Scientist: How does an antibody grip a mostly helical surface where exposed hydrophobic side chains lie among acids and bases? That is the problem posed by our target, a three-helix bundle dimerization domain-containing protein from Mycobacteriales.

The target sequence is: MTTDEEIRQVGHVVERLVRKHPEVAREAIAAAVHDAHSHFDGCRIRDFVPLFVERRAHEQLRSGMRTIVKMSAGAAL

The starting antibody Fv is: VH: DVQLKQSGPGLVQPSQSLSITCTVSGFSLANYAIHWVRQSPGKGLEWLGVIASGGDTEYNAAFISRLTISKDNSKSQVFFKMNSLQANDTGIYYCGRNTYTYSIKYWGQGTSVTVSS VL: DIQMTQTTSSLSASLGDRVTISCRASQDIDDYLNWYQQKPDGTVKLLIYYADNLESGVPSRFSGSGSGTDYSLTISNLEQEDIATYFCQQSWTHLFTFGGGTKLEIK

Predicted starting complex, target first:
């Protein structure tokens, strides 16, 4: 997988996660994906980086979404 | 046209090595990973390993002690070698190229391997 | 490891029938599921990716459905050329795993 193709595939990860998390702002999803992408900078097998990025970002959004909801409820009080 | 063509022996004696060559066309091995998958009787399809575009490999843990995947980008060839074959290694062995959806869209024709005693 | 289970190993149907093949994952795989057709001569073809996307060149009588842990492949208007074994595969992880296969025979 070329560097250009890796970048393109990471872009598709953002679009898929936007569809899967309609309650989360696109900018937050893009930030989670970019953070996950940098986590794998040292990955030996680059061909799987988009897959690893998607799984990591998806799990972070699920955890962060639960935390955000709790923080928002607390702040409103 | 993306094609993967396989060669290698059809009949192997127990404890011998299996060697299969996957010759690709329509794309560069420098840009794509190549997977190996087999089908054995009673077990459906089983992922064996991958050689990355950059040349690094990863193997199914059950096979890592006896499986080596290598390639020659200039010849457009991927080499599969598995040592110490036994009867339960009988099956059809495939090379394949994944897509960006991590599905294997392009498959070799398969190499039927029989391990007879 | 994510285990993929196809509980029906063999299925017999008539030409023109509608057939559904099931696949269950041992955990939520979030639609990262592919379907393959293996012909009797051993050739393998991708049919469906991401649970319900039809691969280019595959007849529209094939369709995929499901979510979470439960997925299905449906063949409408069964034809003679559909004699094959059908496999599901998860791509939630890079350690791909496949279902045991469902062999389809036509009466």
């Amino acid at each position: 997988m070329t560097t250009d193709e890796e970048i393109r595939q990471v872009g598709h990860v953002v679009e898929r996660l936007v569809r899967k998390h309609p309650e989360v702002a696109r900018e937050a999803i893009a930030a989670a994906v970019h953070d996950a992408h940098s986590h794998f900078d040292g990955c030996r097998i680059r061909d799987f980086v988009p897959l690893f990025v998607e799984r990591r970002a998806h799990e972070q959004l699920r955890s962060g979404m639960r935390t955000i909801v709790k923080m928002s409820a607390g702040a409103a009080l | 046209d993306v094609q993967l063509k396989q060669s290698g022996p059809g009949l192997v004696q127990p404890s011998q090595s299996l060697s299969i060559t996957c010759t690709v066309s329509g794309f560069s091995l420098a840009n794509y990973a190549i997977h190996w998958v087999r089908q054995s009787p009673g077990k459906g399809l089983e992922w064996l390993g991958v050689i990355a575009s950059g040349g690094d490999t990863e193997y199914n843990a059950a096979f890592i002690s006896r499986l080596t995947i290598s390639k020659d980008n200039s010849k457009s060839q991927v080499f599969f070698k598995m040592n110490s074959l036994q009867a339960n290694d009988t099956g059809i062995y495939y090379c394949g190229r994944n897509t960006y959806t991590y599905s294997i869209k392009y498959w070799g024709q398969g190499t039927s391997v029989t391990v007879s005693s | 490891d994510i285990q993929m289970t196809q509980t029906t190993s063999s299925l017999s149907a008539s030409l023109g029938d509608r057939v559904t093949i099931s696949c269950r994952a041992s955990q939520d795989i979030d639609d990262y599921l592919n379907w393959y057709q293996q012909k009797p001569d051993g050739t393998v073809k991708l049919l469906i990716y991401y649970a319900d996307n039809l691969e280019s060149g595959v007849p529209s009588r094939f369709s995929g459905s499901g979510s979470g842990t439960d997925y299905s492949l449906t063949i409408s208007n069964l034809e003679q050329e559909d004699i094959a074994t059908y496999f599901c595969q998860q791509s939630w992880t890079h350690l791909f795993t496949f279902g045991g296969g469902t062999k389809l025979e036509i009466k």

Colleague: It has to cover the nonpolar groups while leaving the charged ones with partners or water. Every structure and statement about binding here comes from computation, not measurement. Numbering runs sequentially along each chain, and residues without a heavy-chain or light-chain label belong to the target.

Scientist: What does light-chain W92Y do in CDR-L3?

Colleague: Predicted affinity is higher, and this candidate becomes the template, the design that subsequent substitutions are made on and compared with. Tryptophan lies against R55 and H58. Tyrosine gives up H58 but stays against R55 and hydrogen-bonds to it through its backbone. The smaller ring may let the loop settle closer.

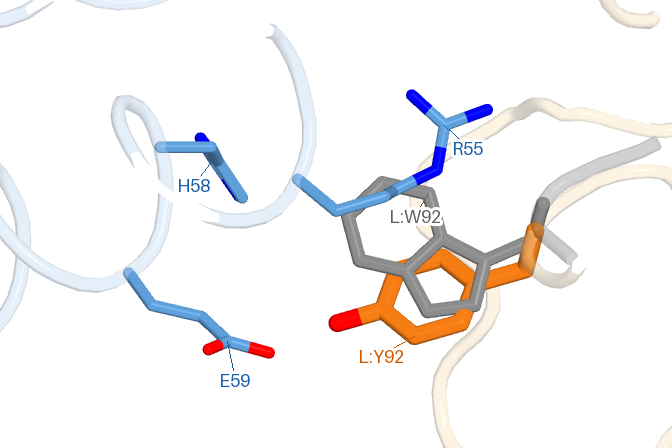
Light-chain W92Y near target R55, H58 and E59, with the old side chain gray, the new one orange and target residues blue. Each close-up shows one of several predicted models, with close polar atoms joined by dashes; only those that persist from model to model count as bonds in the text.

Scientist: What about light-chain Y32I+Y92R, in CDR-L1 and CDR-L3?

Colleague: Predicted affinity is much lower, so the template stays. Isoleucine reaches L51 but loses tyrosine's hydrogen bond to E54 and its contact with E54 and R55. Arginine keeps the backbone bond to R55 while putting positive charge beside it. Heavy-chain contacts with M1 and E5 also disappear. Either substitution could be responsible.

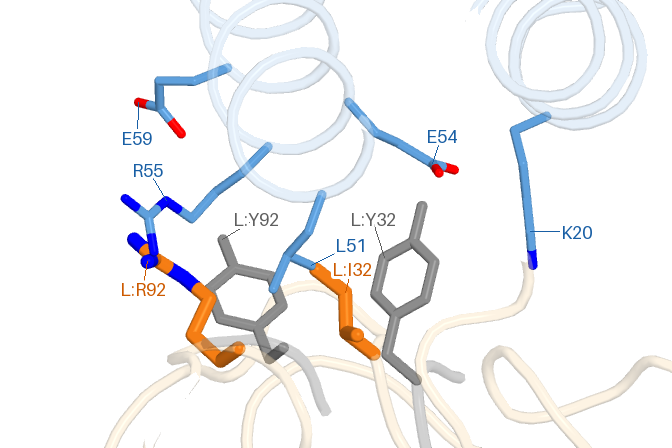
Light-chain Y32I+Y92R with target K20, L51, E54, R55 and E59.

Scientist: And light-chain Y32L+S91I?

Colleague: That pair is computed to be unfavorable and is dropped. Leucine also trades E54 and R55 for L51, while isoleucine only grazes L51 and loses serine's backbone bond to R55. Heavy-chain E58 gains a salt bridge with R44, but this apparently cannot make up for the lost polar contacts.

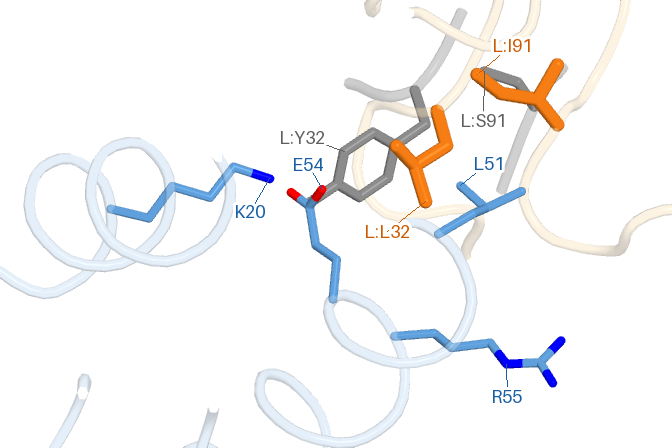
Light-chain Y32L+S91I with target K20, L51, E54 and R55.

Scientist: How does heavy-chain S53Y fare in CDR-H2?

Colleague: It is computed to be strongly unfavorable, and serine stays. Serine hydrogen-bonds to the M1 backbone and holds D47 through both its side chain and backbone. With tyrosine, the complex cannot be modelled reliably. A ring probably cannot fit where the short hydroxyl side chain does.

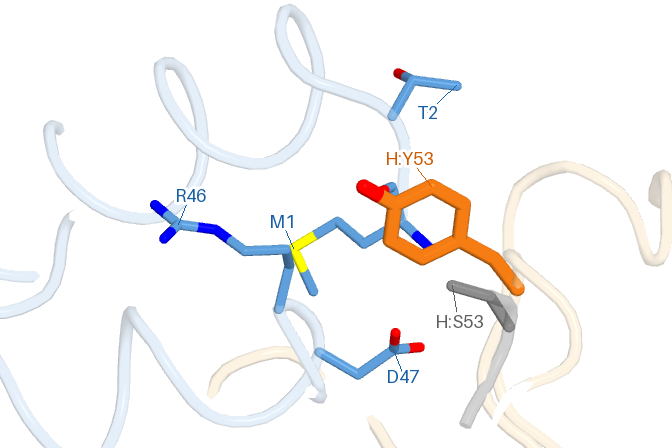
Heavy-chain S53Y with target M1, T2, R46 and D47.

Scientist: What happens with heavy-chain A52D + light-chain Y50R, in CDR-H2 and CDR-L2?

Colleague: The combination is computed to be favorable and becomes the template. Aspartate keeps alanine's contact with I45, touches D47 and adds a hydrogen bond to the R46 backbone. Arginine still lies against R16 but loses tyrosine's hydrogen bond to it. Both newcomers sit near a like charge, D47 and R16 respectively, so charge pairing does not explain the gain. The new backbone bond may, though neither substitution is isolated.

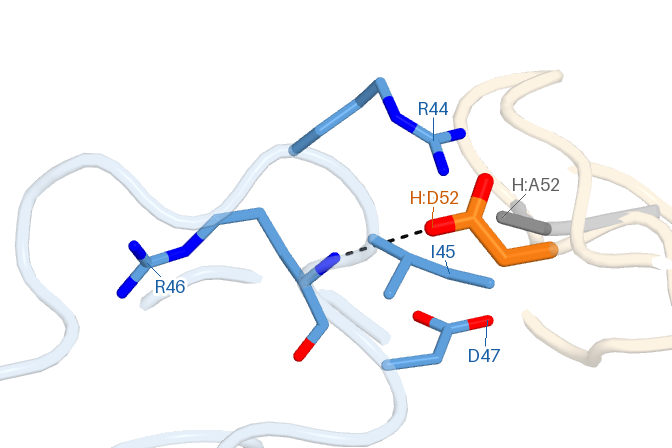
Heavy-chain A52D with target R44, I45, R46 and D47.

Scientist: Where does heavy-chain Y102M + light-chain S91R leave us?

Colleague: With much lower predicted affinity and the same template. Heavy-chain Y102, in CDR-H3, hydrogen-bonds to the D47 backbone and covers F48, P50 and L51, whereas light-chain S91 only brushes L51. The candidate has no dependable modelled arrangement. Methionine lacks both ring and hydroxyl, and arginine may crowd the interface, but their effects cannot be separated.

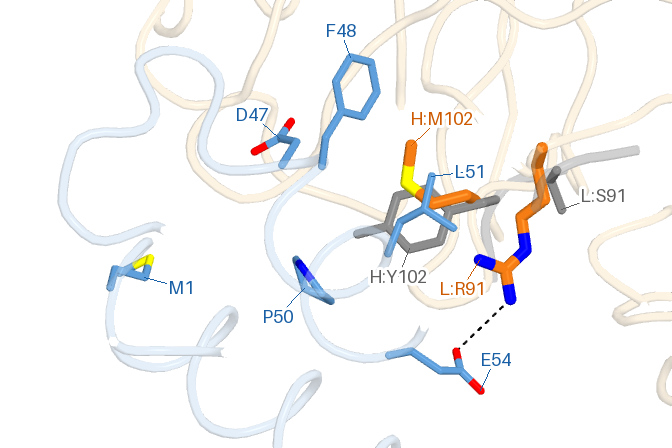
Heavy-chain Y102M + light-chain S91R with target M1, D47, F48, P50, L51 and E54.

Scientist: And light-chain Y32H+Y92G?

Colleague: Predicted affinity is higher, and both carry forward into the template. Histidine loses the hydrogen bond to E54 but rests against both E54 and L51. Glycine gives up tyrosine's contact with R55 and its hydrogen bond to E59, bonding to R55 through the backbone instead. Light-chain D28 gains a backbone bond to R55, and light-chain D31 regains a salt bridge with K20. Less bulk may let these loops seat better, though the credit belongs to the pair.

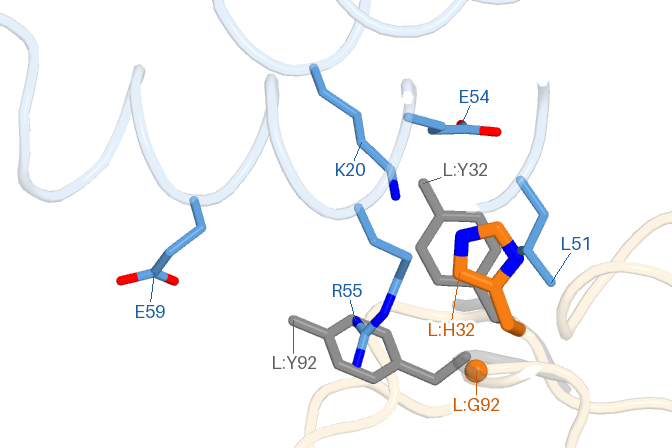
Light-chain Y32H+Y92G with target K20, L51, E54, R55 and E59.

Scientist: What comes of heavy-chain Y100D + light-chain F96S, in the CDR3 loops?

Colleague: They are computed to be unfavorable and are not kept. Tyrosine spans M1, E5 and Q9, while aspartate hardly reaches Q9. Serine makes no consistent contact where phenylalanine meets F48, and heavy-chain N31 loses its backbone bond to M1. Removing both rings plausibly leaves too much surface uncovered.

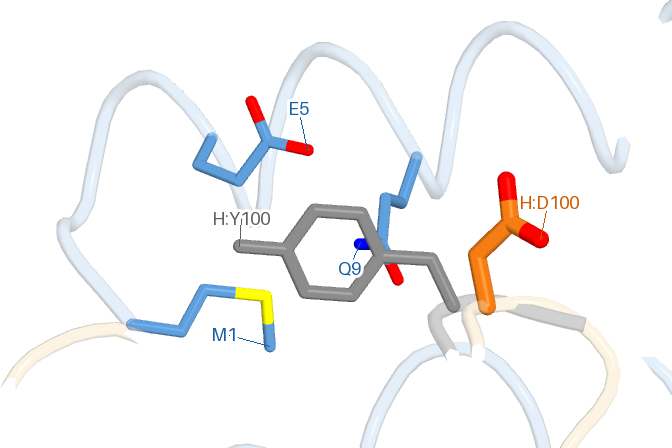
Heavy-chain Y100D with target M1, E5 and Q9.

Scientist: Take heavy-chain V50S + light-chain F96V.

Colleague: Predicted affinity is far lower, leaving the template unchanged. Both original side chains touch F48, and no trustworthy complex emerges without them. A polar serine and a smaller valine probably make a poorer enclosure for that ring.

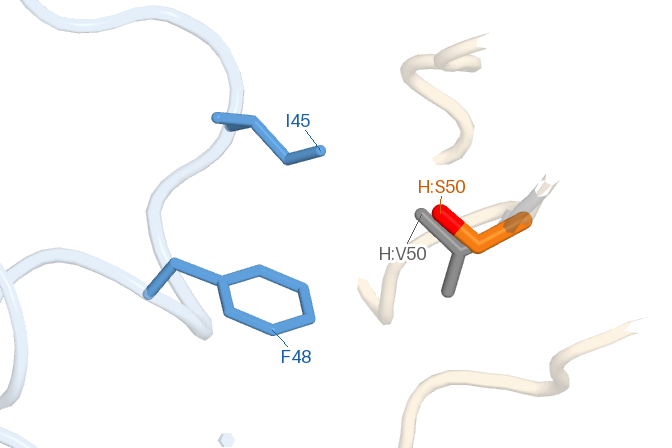
Heavy-chain V50S laid onto the template's pose, with target I45 and F48.

Scientist: What of heavy-chain V50L+Y102W?

Colleague: This candidate is computed to be highly unfavorable and is set aside. The valine and tyrosine both meet F48, and their replacements leave the antibody's placement uncertain. Both are larger and still hydrophobic, so crowding is a reasonable guess, as is losing tyrosine's bond to the D47 backbone.

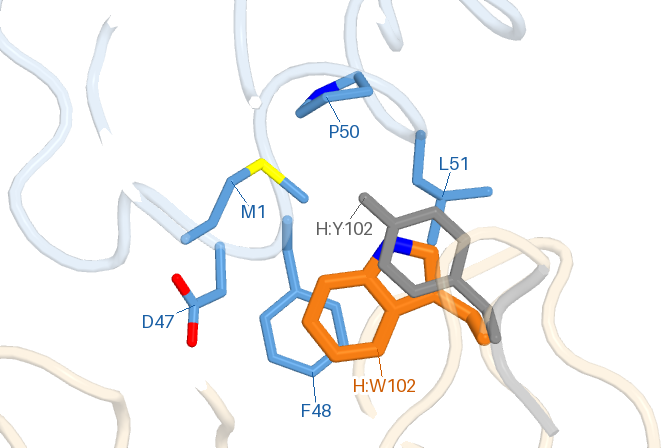
Heavy-chain Y102W laid onto the template's pose, with target M1, D47, F48, P50 and L51.

Scientist: How about heavy-chain S53R+N98V, in CDR-H2 and CDR-H3?

Colleague: Predicted affinity is much lower, and neither is retained. Asparagine only skims F48, while serine supplies the bonds to M1 and D47. Arginine could in principle pair with D47, yet no credible complex is predicted. As with tyrosine, size may be the trouble, although the valine could contribute.

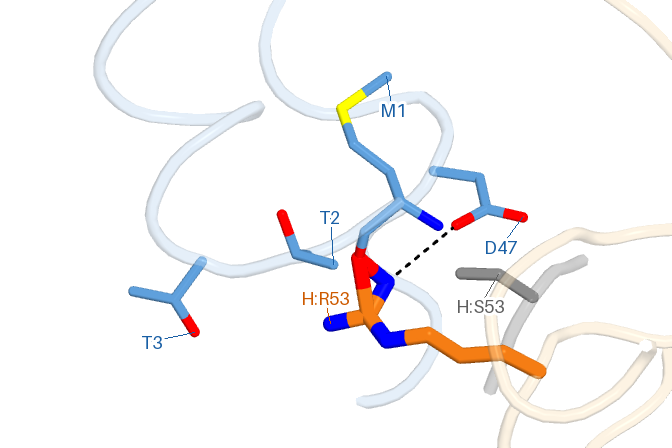
Heavy-chain S53R with target M1, T2, T3 and D47.

Scientist: And heavy-chain Y100R + light-chain R50K?

Colleague: The pair is computed to be unfavorable, so the template stands. Arginine keeps tyrosine's contacts with M1, E5 and Q9 and forms a salt bridge with E5. Lysine forms one with E54, but no longer rests against R16 while remaining near its charge. Heavy-chain N31 again loses its bond to M1. The new salt bridges may not repay these losses, since charges give up favorable hydration to pair.

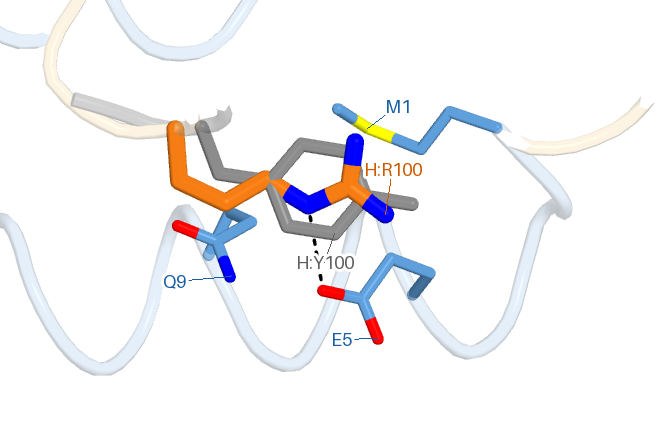
Heavy-chain Y100R with target M1, E5 and Q9.

Scientist: What does heavy-chain V50S do alone?

Colleague: Predicted affinity is far lower, and valine stays. The complex is again unresolved, so this substitution is enough to disrupt the model without light-chain F96V. F48 seems to need a nonpolar neighbor here.

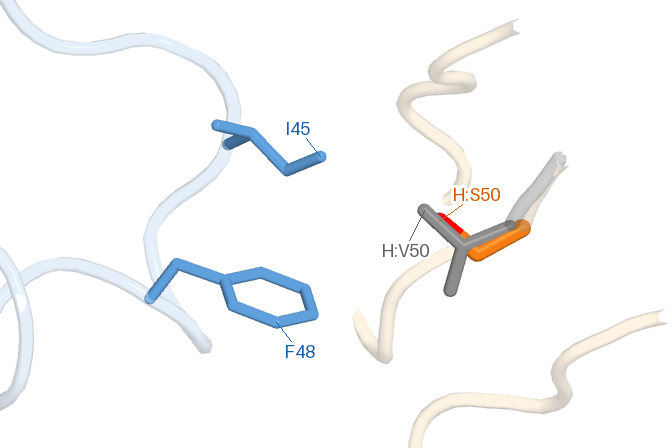
Heavy-chain V50S alone, laid onto the template's pose, with target I45 and F48.

Scientist: What about light-chain D28E in CDR-L1?

Colleague: Predicted affinity is about the same, and the template keeps aspartate. Glutamate preserves the backbone bond to R55 and reaches R62 for a salt bridge. Light-chain D30 also pairs with R62 but loses its hydrogen bond to H58, so gains and losses may cancel.

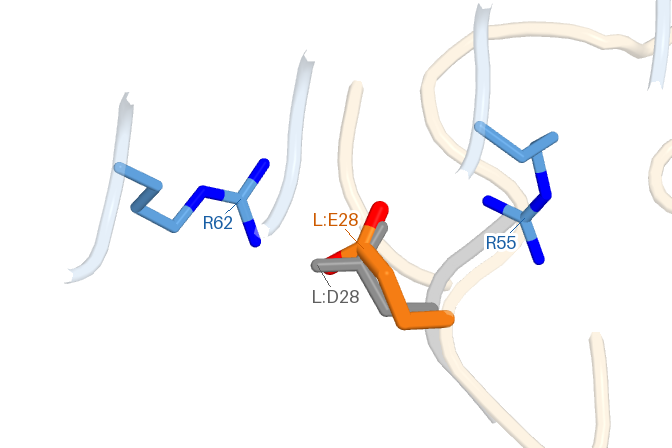
Light-chain D28E with target R55 and R62.

Scientist: How does heavy-chain D52L compare?

Colleague: It is computed to be strongly unfavorable, so aspartate remains. Leucine touches I45, D47 and F48 and removes the like charge, but loses the bond to the R46 backbone. Heavy-chain H35 and V50 lose F48, and heavy-chain E58 loses I45. Leucine appears to gain its own contact at its neighbors' expense.

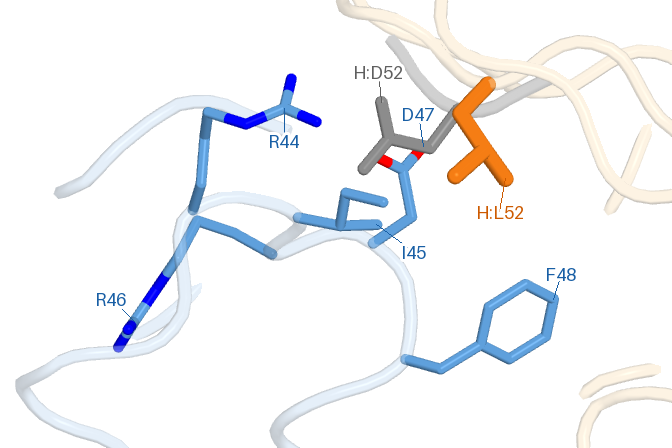
Heavy-chain D52L with target R44, I45, R46, D47 and F48.

Scientist: And light-chain F96Y?

Colleague: It is computed to be roughly neutral and is not adopted. Either ring lies against F48. Added contacts elsewhere, including heavy-chain N98 with F48 and heavy-chain Y102 with P50, bring no clear gain. The hydroxyl seems simply to be tolerated.

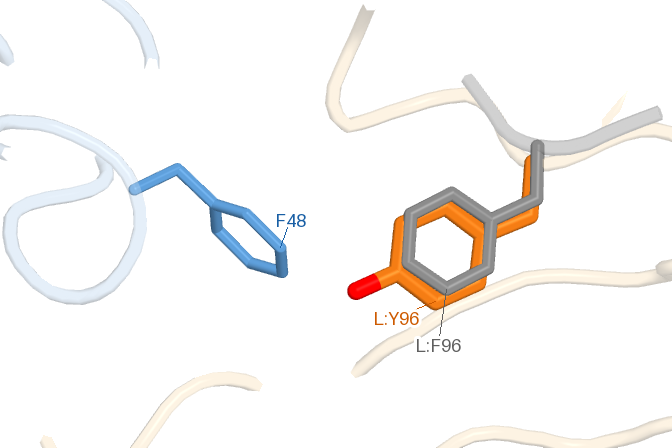
Light-chain F96Y with target F48.

Scientist: What does heavy-chain Y102K + light-chain D28T give?

Colleague: Much lower predicted affinity, so the template holds. Tyrosine covers F48 and L51 and bonds to the D47 backbone, while aspartate's backbone bonds to R55. The candidate cannot be placed with confidence. Lysine's charge beside hydrophobic residues is the likelier cause, but threonine is not cleared.

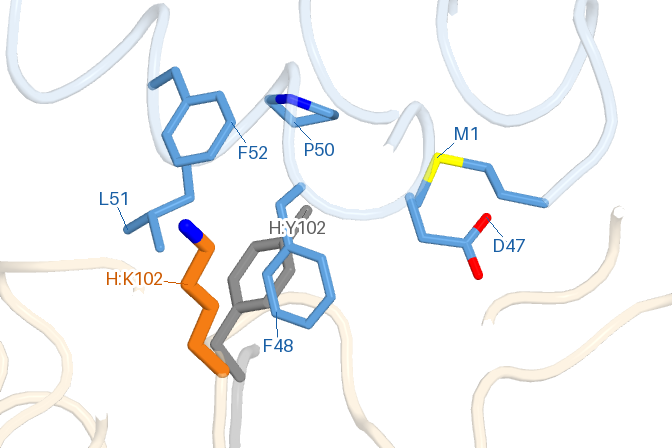
Heavy-chain Y102K laid onto the template's pose, with target M1, D47, F48, P50, L51 and F52.

Scientist: Which design is best overall?

Colleague: The one carrying heavy-chain A52D and light-chain Y32H+Y50R+W92G. Its predicted affinity is far higher than the starting antibody's, and its interface is modelled with confidence.

Its sequence is: VH: DVQLKQSGPGLVQPSQSLSITCTVSGFSLANYAIHWVRQSPGKGLEWLGVIDSGGDTEYNAAFISRLTISKDNSKSQVFFKMNSLQANDTGIYYCGRNTYTYSIKYWGQGTSVTVSS VL: DIQMTQTTSSLSASLGDRVTISCRASQDIDDHLNWYQQKPDGTVKLLIYRADNLESGVPSRFSGSGSGTDYSLTISNLEQEDIATYFCQQSGTHLFTFGGGTKLEIK

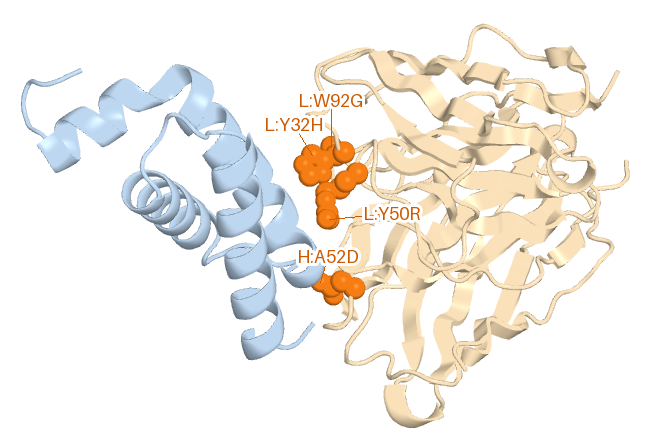
The final complex, with the target pale blue, the antibody pale orange and side chains that differ from the start as orange spheres.

Scientist: So what does this target want from a binder?

Colleague: The predictions favor a close enclosure for F48, built from heavy-chain H35, V50 and Y102 and light-chain H94 and F96. Heavy-chain 50 suits a compact nonpolar side chain, and light-chain 96 accepts phenylalanine or tyrosine. Tyrosine is also preferred at heavy-chain 102 and at heavy-chain 100, over M1, E5 and Q9, although replacements there come only in pairs. Around M1, R46 and D47, the models favor short hydrogen-bonding residues, heavy-chain D52 and S53.

On the light chain, they favor histidine at 32 against L51 and E54 together with glycine at 92, backbone bonds to R55, and acids at 30 and 31 facing K20. Light-chain R50 is accommodated beside R16, with no proven benefit of its own. They argue against bulk at heavy-chain 52 or 53, serine at heavy-chain 50, and probably aliphatic residues at light-chain 32. Extra salt bridges are no guarantee of higher predicted affinity when they come at the cost of existing contacts.